# Designing a minibinder for the flagellar protein FliT

The target was the flagellar protein FliT from Clostridium, possibly a single domain of it.

Target sequence: MIKELLEKYNKLNIDCIEAVEKDDVEKLNILLKEKDLIIGKIDNIKYTADEFKRYAQEIDLVNVENQLERVIKEKKEEVKNKIKNTAISKNAVGAYSNANFTNSGIFNKKI

Starting binder sequence: MAKLSIEELLEKFDKASERASAALETLEYLITNPDDEDAREQVREGLRARRKRAEIFVAIILADEES

Every structure here was predicted, and every statement about binding was inferred from those predictions rather than measured.

## Both helices at the target's Glu65 and Glu69

The first variant, S21G+L47Y+R50V+D64N, ranked lower than the starting design, which remained the baseline. It could not be placed reliably on the target. In the baseline, binder Ser21 hydrogen-bonded to target Glu69 and Lys73, and binder Leu47 lay against target Tyr9 and Ile39. The binder's Arg50 formed salt bridges with target Glu65 and Glu69, and its Asp64 with target Lys82. Giving up so much polar pairing may have been costly, but no single change could be blamed.

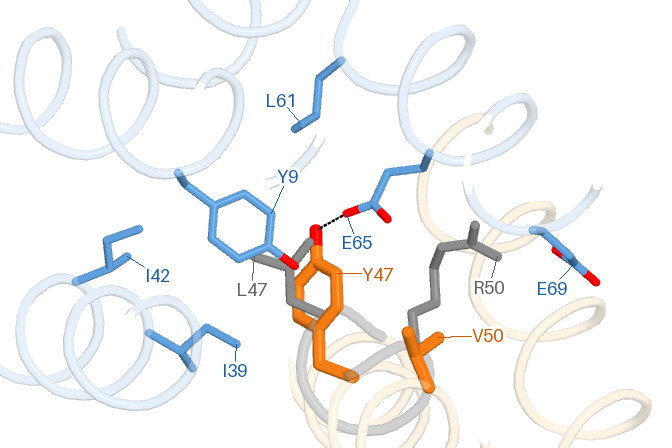
L47Y and R50V near target Tyr9, Ile39, Glu65 and Glu69, with old side chains in gray, new ones in orange and target residues in blue. Throughout, dashed lines are the polar contacts of just the one model drawn; a bond that most other predictions lack is treated as absent in the text.

## The end of helix 1 and the loop

With L30F, computed binding went up sharply, and this variant became the baseline. Near the end of binder helix 1, Leu30 had only grazed target Lys53, whereas Phe30 rested against target Ala49, Phe52 and Lys53. The larger ring probably covered a nonpolar patch that leucine could not reach, including the hydrocarbon stretch of the lysine. A few other contacts shifted, with binder Leu27 giving up its hold on target Phe52.

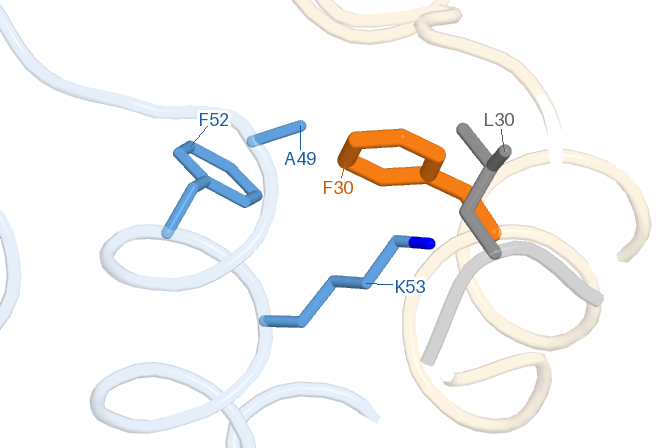
L30F beside target Ala49, Phe52 and Lys53.

N33S left the ranking essentially unchanged and was not kept. In the binder's loop, asparagine and serine both made a backbone hydrogen bond to target Lys53. Such a bond needs no particular side chain, which likely explains the tolerance.

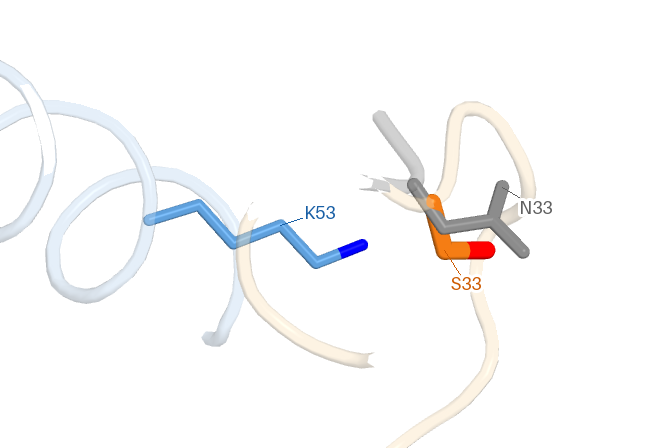
N33S next to target Lys53.

## The start and middle of helix 1

L10A+F13L+S21L+L24W ranked far lower and was dropped. No dependable binding pose emerged. In the baseline, binder Leu10 lay on target Lys76 and Lys80, binder Phe13 on target Ile72 and Lys76, and binder Leu24 on target Glu65, Asn66 and Glu69. The variant shrank the first two side chains, enlarged the third and removed the hydrogen-bonding hydroxyl of binder Ser21. Together, these changes may have spoiled the fit along much of the helix.

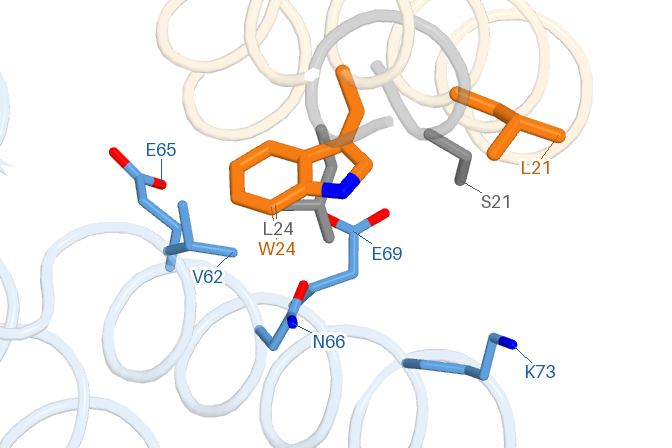
L24W and S21L facing target Glu65, Asn66, Glu69 and Lys73.

Computed binding fell steeply with I6F, so isoleucine stayed. Near the start of helix 1, Ile6 touched target Ile83, and Phe6 reached target Val79 as well. Distant contacts also rearranged, with binder Arg40 leaving target Thr48 and Ala49. The ring might have nudged the whole binder, but the contacts did not clearly explain so large a drop. Touching more of the target was no guarantee of a higher rank.

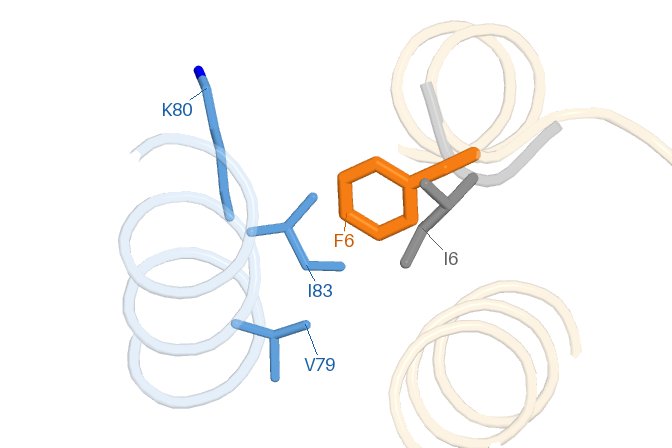
I6F near target Val79, Lys80 and Ile83.

## Helix 2 and the loop before it

The variant D36N+L47F+R51Q+F57L ranked higher, and all four changes entered the baseline. In the binder's loop, residue 36 only brushed target Lys53 before and after. On helix 2, Leu47 had by then touched only target Tyr9, while Phe47 also reached target Ile39 and Phe52, a nonpolar cluster well suited to a ring.

Binder Gln51 gave up the salt bridge that arginine had made with target Asp36. It instead hydrogen-bonded to target Lys35, Asp36 and the backbone of Leu32, as an amide that both donates and accepts can do. Binder Leu57 kept phenylalanine's contacts with target Ile72, Lys75 and Lys76 but lost those with Val20 and Leu28. The gain belonged to the set, since none of these changes was tried alone.

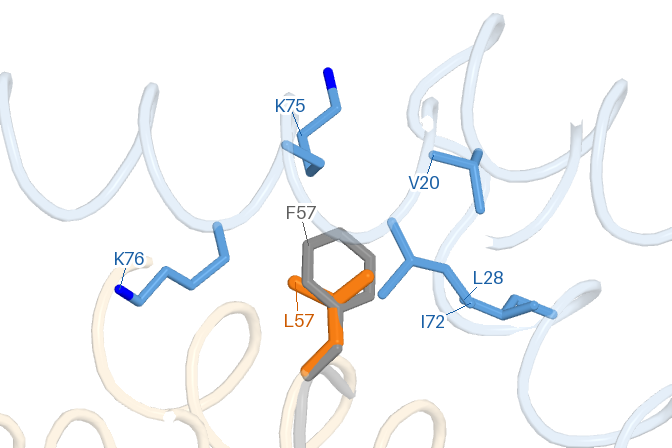
F57L among target Val20, Leu28, Ile72, Lys75 and Lys76.

## The two ends of the binder

L10F made no real difference to computed binding and was not adopted. On helix 1, Phe10 kept leucine's contacts with target Lys76 and Lys80 and added Val79 and Ile83. There was evidently room for a ring, though the extra coverage brought no predicted benefit.

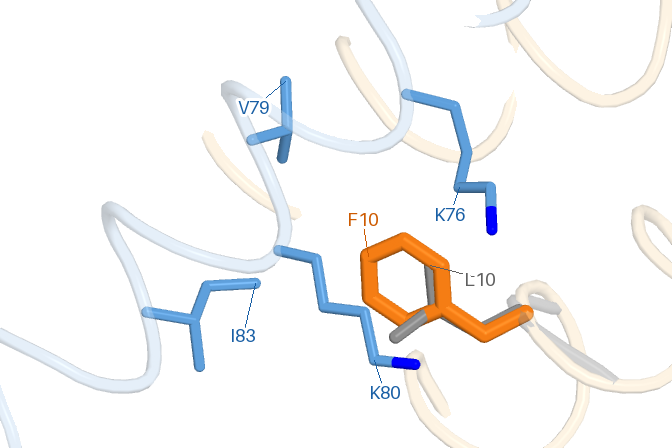
L10F beside target Lys76, Val79, Lys80 and Ile83.

V58A ranked level with the baseline, which kept its valine. Late in helix 2, Val58 touched target Val25, Leu28 and Asn29, while Ala58 reached only Leu28. Binder Leu57 picked up target Val20, and binder Ile61 moved from target Val25 to Asp23 and Lys75. These adjustments may have offset the smaller side chain.

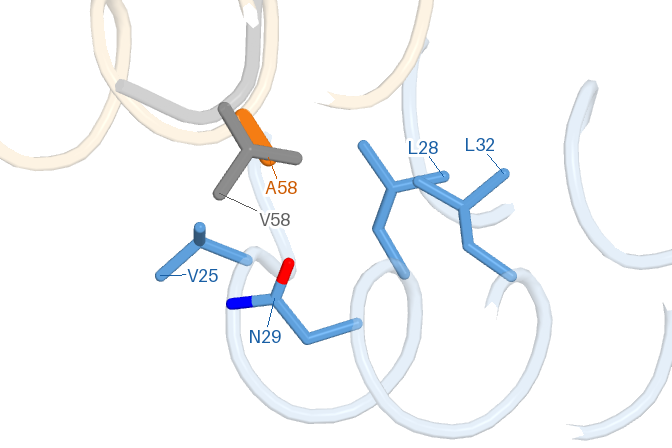
V58A near target Val25, Leu28, Asn29 and Leu32.

## Contacts across the length of the interface

L10Y+L24N+I31H+F47W sent computed binding far down and was discarded. Binder Tyr10 kept leucine's contacts and added a hydrogen bond to the backbone of target Lys80. However, binder Asn24 and His31 had no stable contact with the target, whereas Ile31 had lain against target Phe52, Ala56, Gln57 and Val62. Binder Trp47 held target Ile39 and gained Ile42 but lost Tyr9 and Phe52. The combined loss of nonpolar packing was a plausible cause.

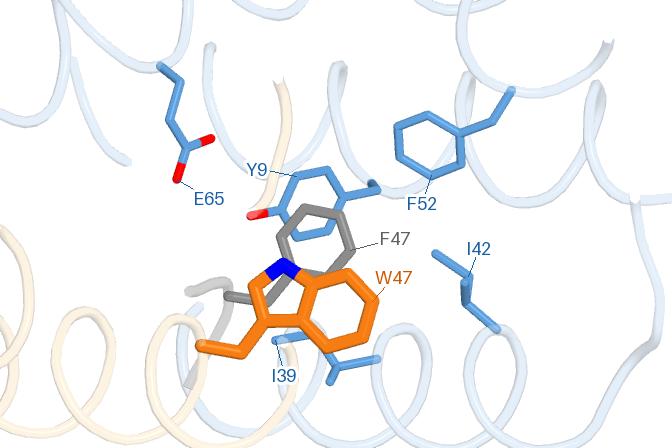
F47W with target Tyr9, Ile39, Ile42 and Phe52.

S17F+F30Y+R40Q+Q51N ranked below the baseline and was not retained. Binder Tyr30 and Asn51 preserved their predecessors' contacts. Binder Phe17 settled on target Glu69 and Lys73, where serine had hardly reached, and the hydrogen bonds from binder Ser21 to those same residues disappeared. Binder Gln40 still touched target Tyr47 but lost arginine's bond to its backbone and the contacts with Thr48 and Ala49. A later variant tolerated similar losses at position 40, so the disturbance around Ser21 was perhaps the stronger suspect.

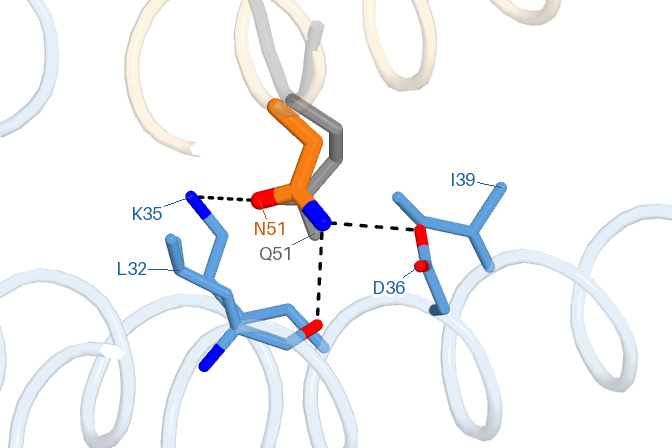
Q51N beside target Leu32, Lys35, Asp36 and Ile39.

Computed binding went down with L10K+L24T+R53Q+V58Y, and the baseline stood. Binder Lys10 lost target Lys80 and put a positive charge beside target Lys76. Binder Thr24 only skimmed the surface that leucine had covered. Binder Gln53 removed arginine's like-charge approach to target Lys73, but also its salt bridge with Glu69, and binder Tyr58 lost target Leu28. Any of these losses could have contributed.

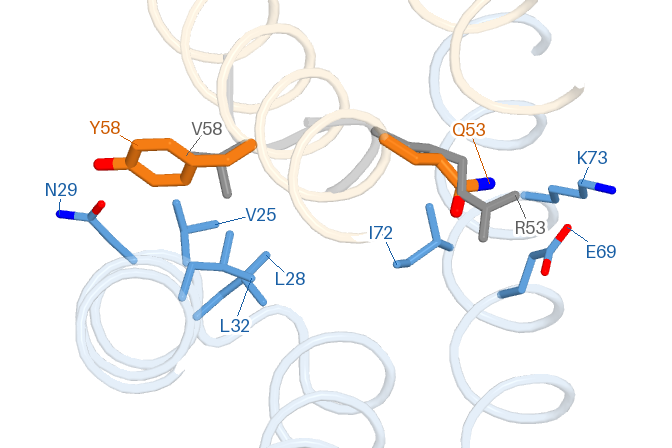
V58Y and R53Q with target Val25, Leu28, Asn29, Glu69, Ile72 and Lys73.

L24M+E28L+N36E+R50L also ranked lower and was set aside. Binder Met24 kept target Glu65 and Asn66 but lost Glu69. Binder Leu28 scarcely met target Val62, which glutamate had lain against, and binder Glu36 remained marginal. Binder Leu50 could not reproduce arginine's salt bridge with target Glu65. As in the first variant, a nonpolar residue there may have left that acid without a partner.

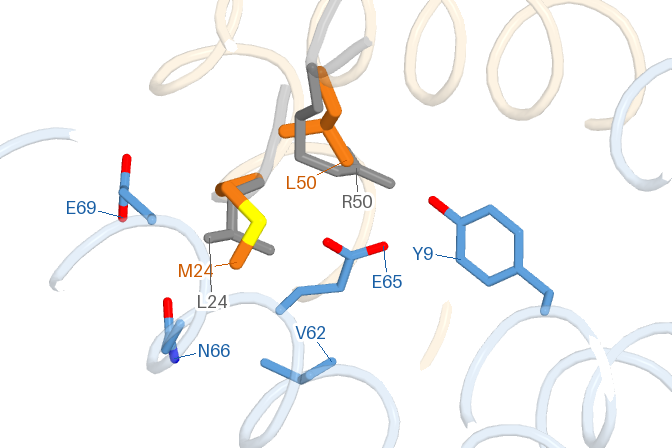
L24M and R50L near target Glu65, Asn66 and Glu69.

## Around the target's Tyr47 and Phe52

With L27V+R40H+F47Y+L57M, computed binding dropped a long way, and none of the changes was kept. The pose was too uncertain to read new contacts. The variant altered binder Leu27 on target Phe52 and Leu61, binder Arg40 on target Tyr47, binder Leu57 on target Ile72, and binder Phe47 in its nonpolar cluster. Both variants with tyrosine at binder position 47 lacked a reliable pose. Its hydroxyl may have suited that cluster poorly, although other changes accompanied it each time.

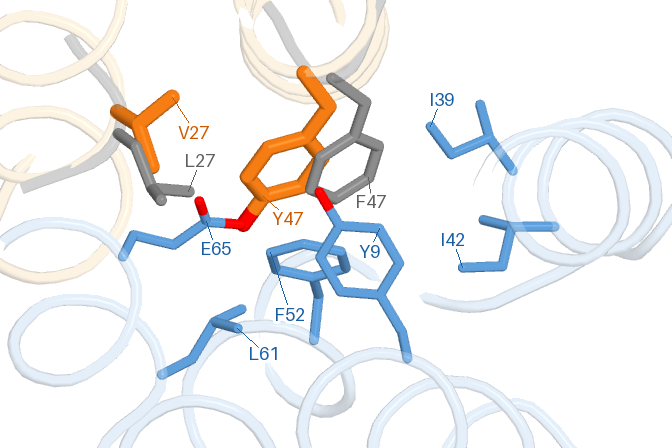
F47Y and L27V among target Tyr9, Ile39, Phe52 and Leu61.

N36G+R40N+Q51H+D64E ranked about even, leaving the baseline in place. Binder Gly36 stayed peripheral, and binder Asn40 lost nearly all of arginine's hold around target Tyr47. Binder His51 kept the hydrogen bond to the backbone of target Leu32, and lay against Lys35 and Asp36 without bonding to them. Binder Glu64 preserved the salt bridge to target Lys82 and also reached Ile83. Either the lost contacts mattered little or the gains balanced them.

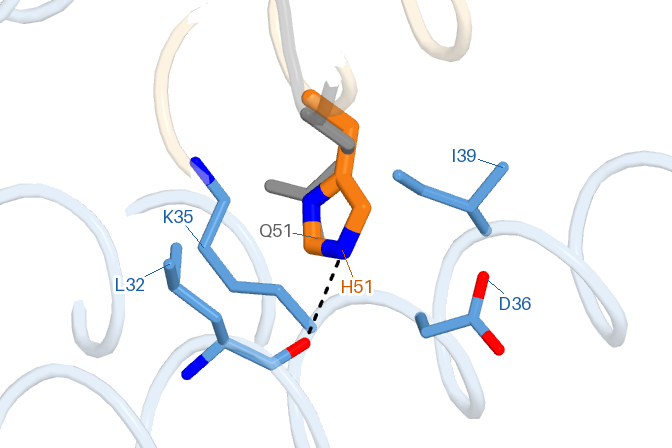
Q51H next to target Leu32, Lys35, Asp36 and Ile39.

Computed binding held steady with L27E, which was not carried forward. Binder Glu27 lost leucine's contacts with target Phe52 and Leu61 and sat near the like charge of target Glu65. Both effects would normally be unfavorable, so the contacts did not account for the result, beyond suggesting that Leu27 was dispensable.

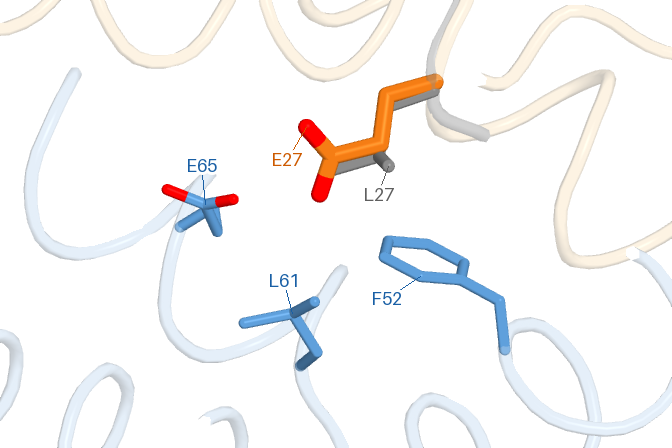
L27E near target Phe52, Leu61 and Glu65.

L10F+I31T+F47R+D64N ranked much the same as the baseline and did not replace it. Binder Phe10 again spread onto target Val79 and Ile83. Binder Thr31 retained target Val62 and the backbone hydrogen bond to Gln57 but lost Phe52 and Ala56. Binder Arg47 also lost target Phe52, yet kept Tyr9 and Ile39 and formed a salt bridge with Asp43, which may have compensated. Binder Asn64 gave up the salt bridge to target Lys82.

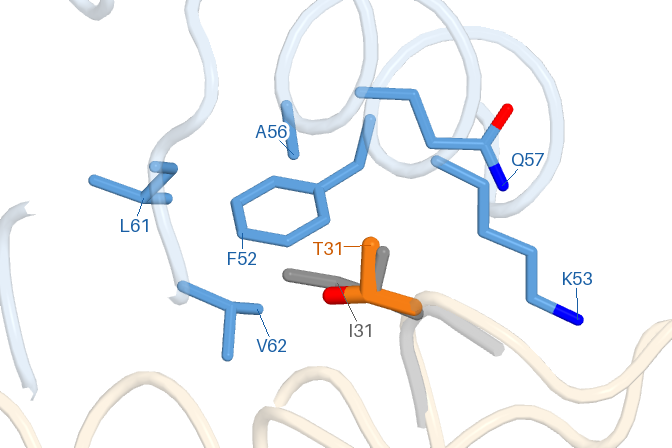
I31T with target Phe52, Ala56, Gln57 and Val62.

## The whole interface

The best design was L30F+D36N+L47F+R51Q+F57L. It ranked far higher than the start, and its interface was predicted with confidence.

Final binder sequence: MAKLSIEELLEKFDKASERASAALETLEYFITNPDNEDAREQVREGFRARQKRAEILVAIILADEES

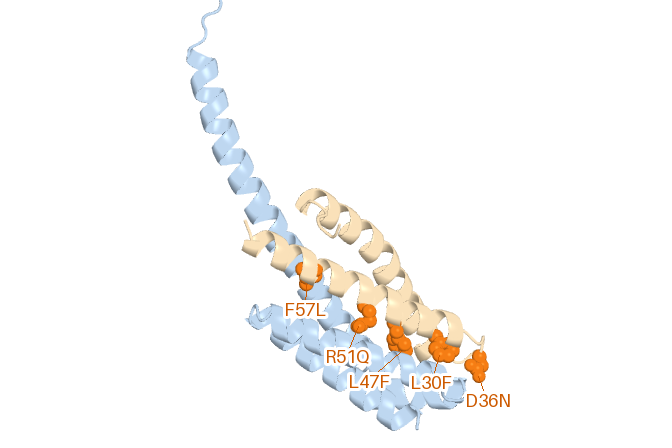
The final complex, with the target in pale blue, the binder in pale orange and the side chains that differ from the start as orange spheres.

The predictions most clearly favored phenylalanine at binder position 30, covering target Ala49, Phe52 and Lys53. As a group, they also favored Phe47 against target Tyr9, Ile39 and Phe52, Gln51 hydrogen-bonding near target Lys35 and Asp36, and Leu57 against target Ile72, with Asn36 in the loop.

Less directly, they supported keeping the binder's nonpolar Phe13 and Leu24, its small polar Ser21, and its positive Arg50 and Arg53 opposite target Glu65 and Glu69. Every variant that altered one of these ranked lower, though always with other changes present. Binder positions 27, 33 and 58 each tolerated a single substitution, as did position 10 with phenylalanine, and the salt bridge at position 64 appeared optional.

The clearest thing to avoid was phenylalanine in place of binder Ile6. More tentatively, the predictions disfavored tyrosine or tryptophan at position 47, a nonpolar residue at position 50, and the loss of packing at positions 24 and 31 together.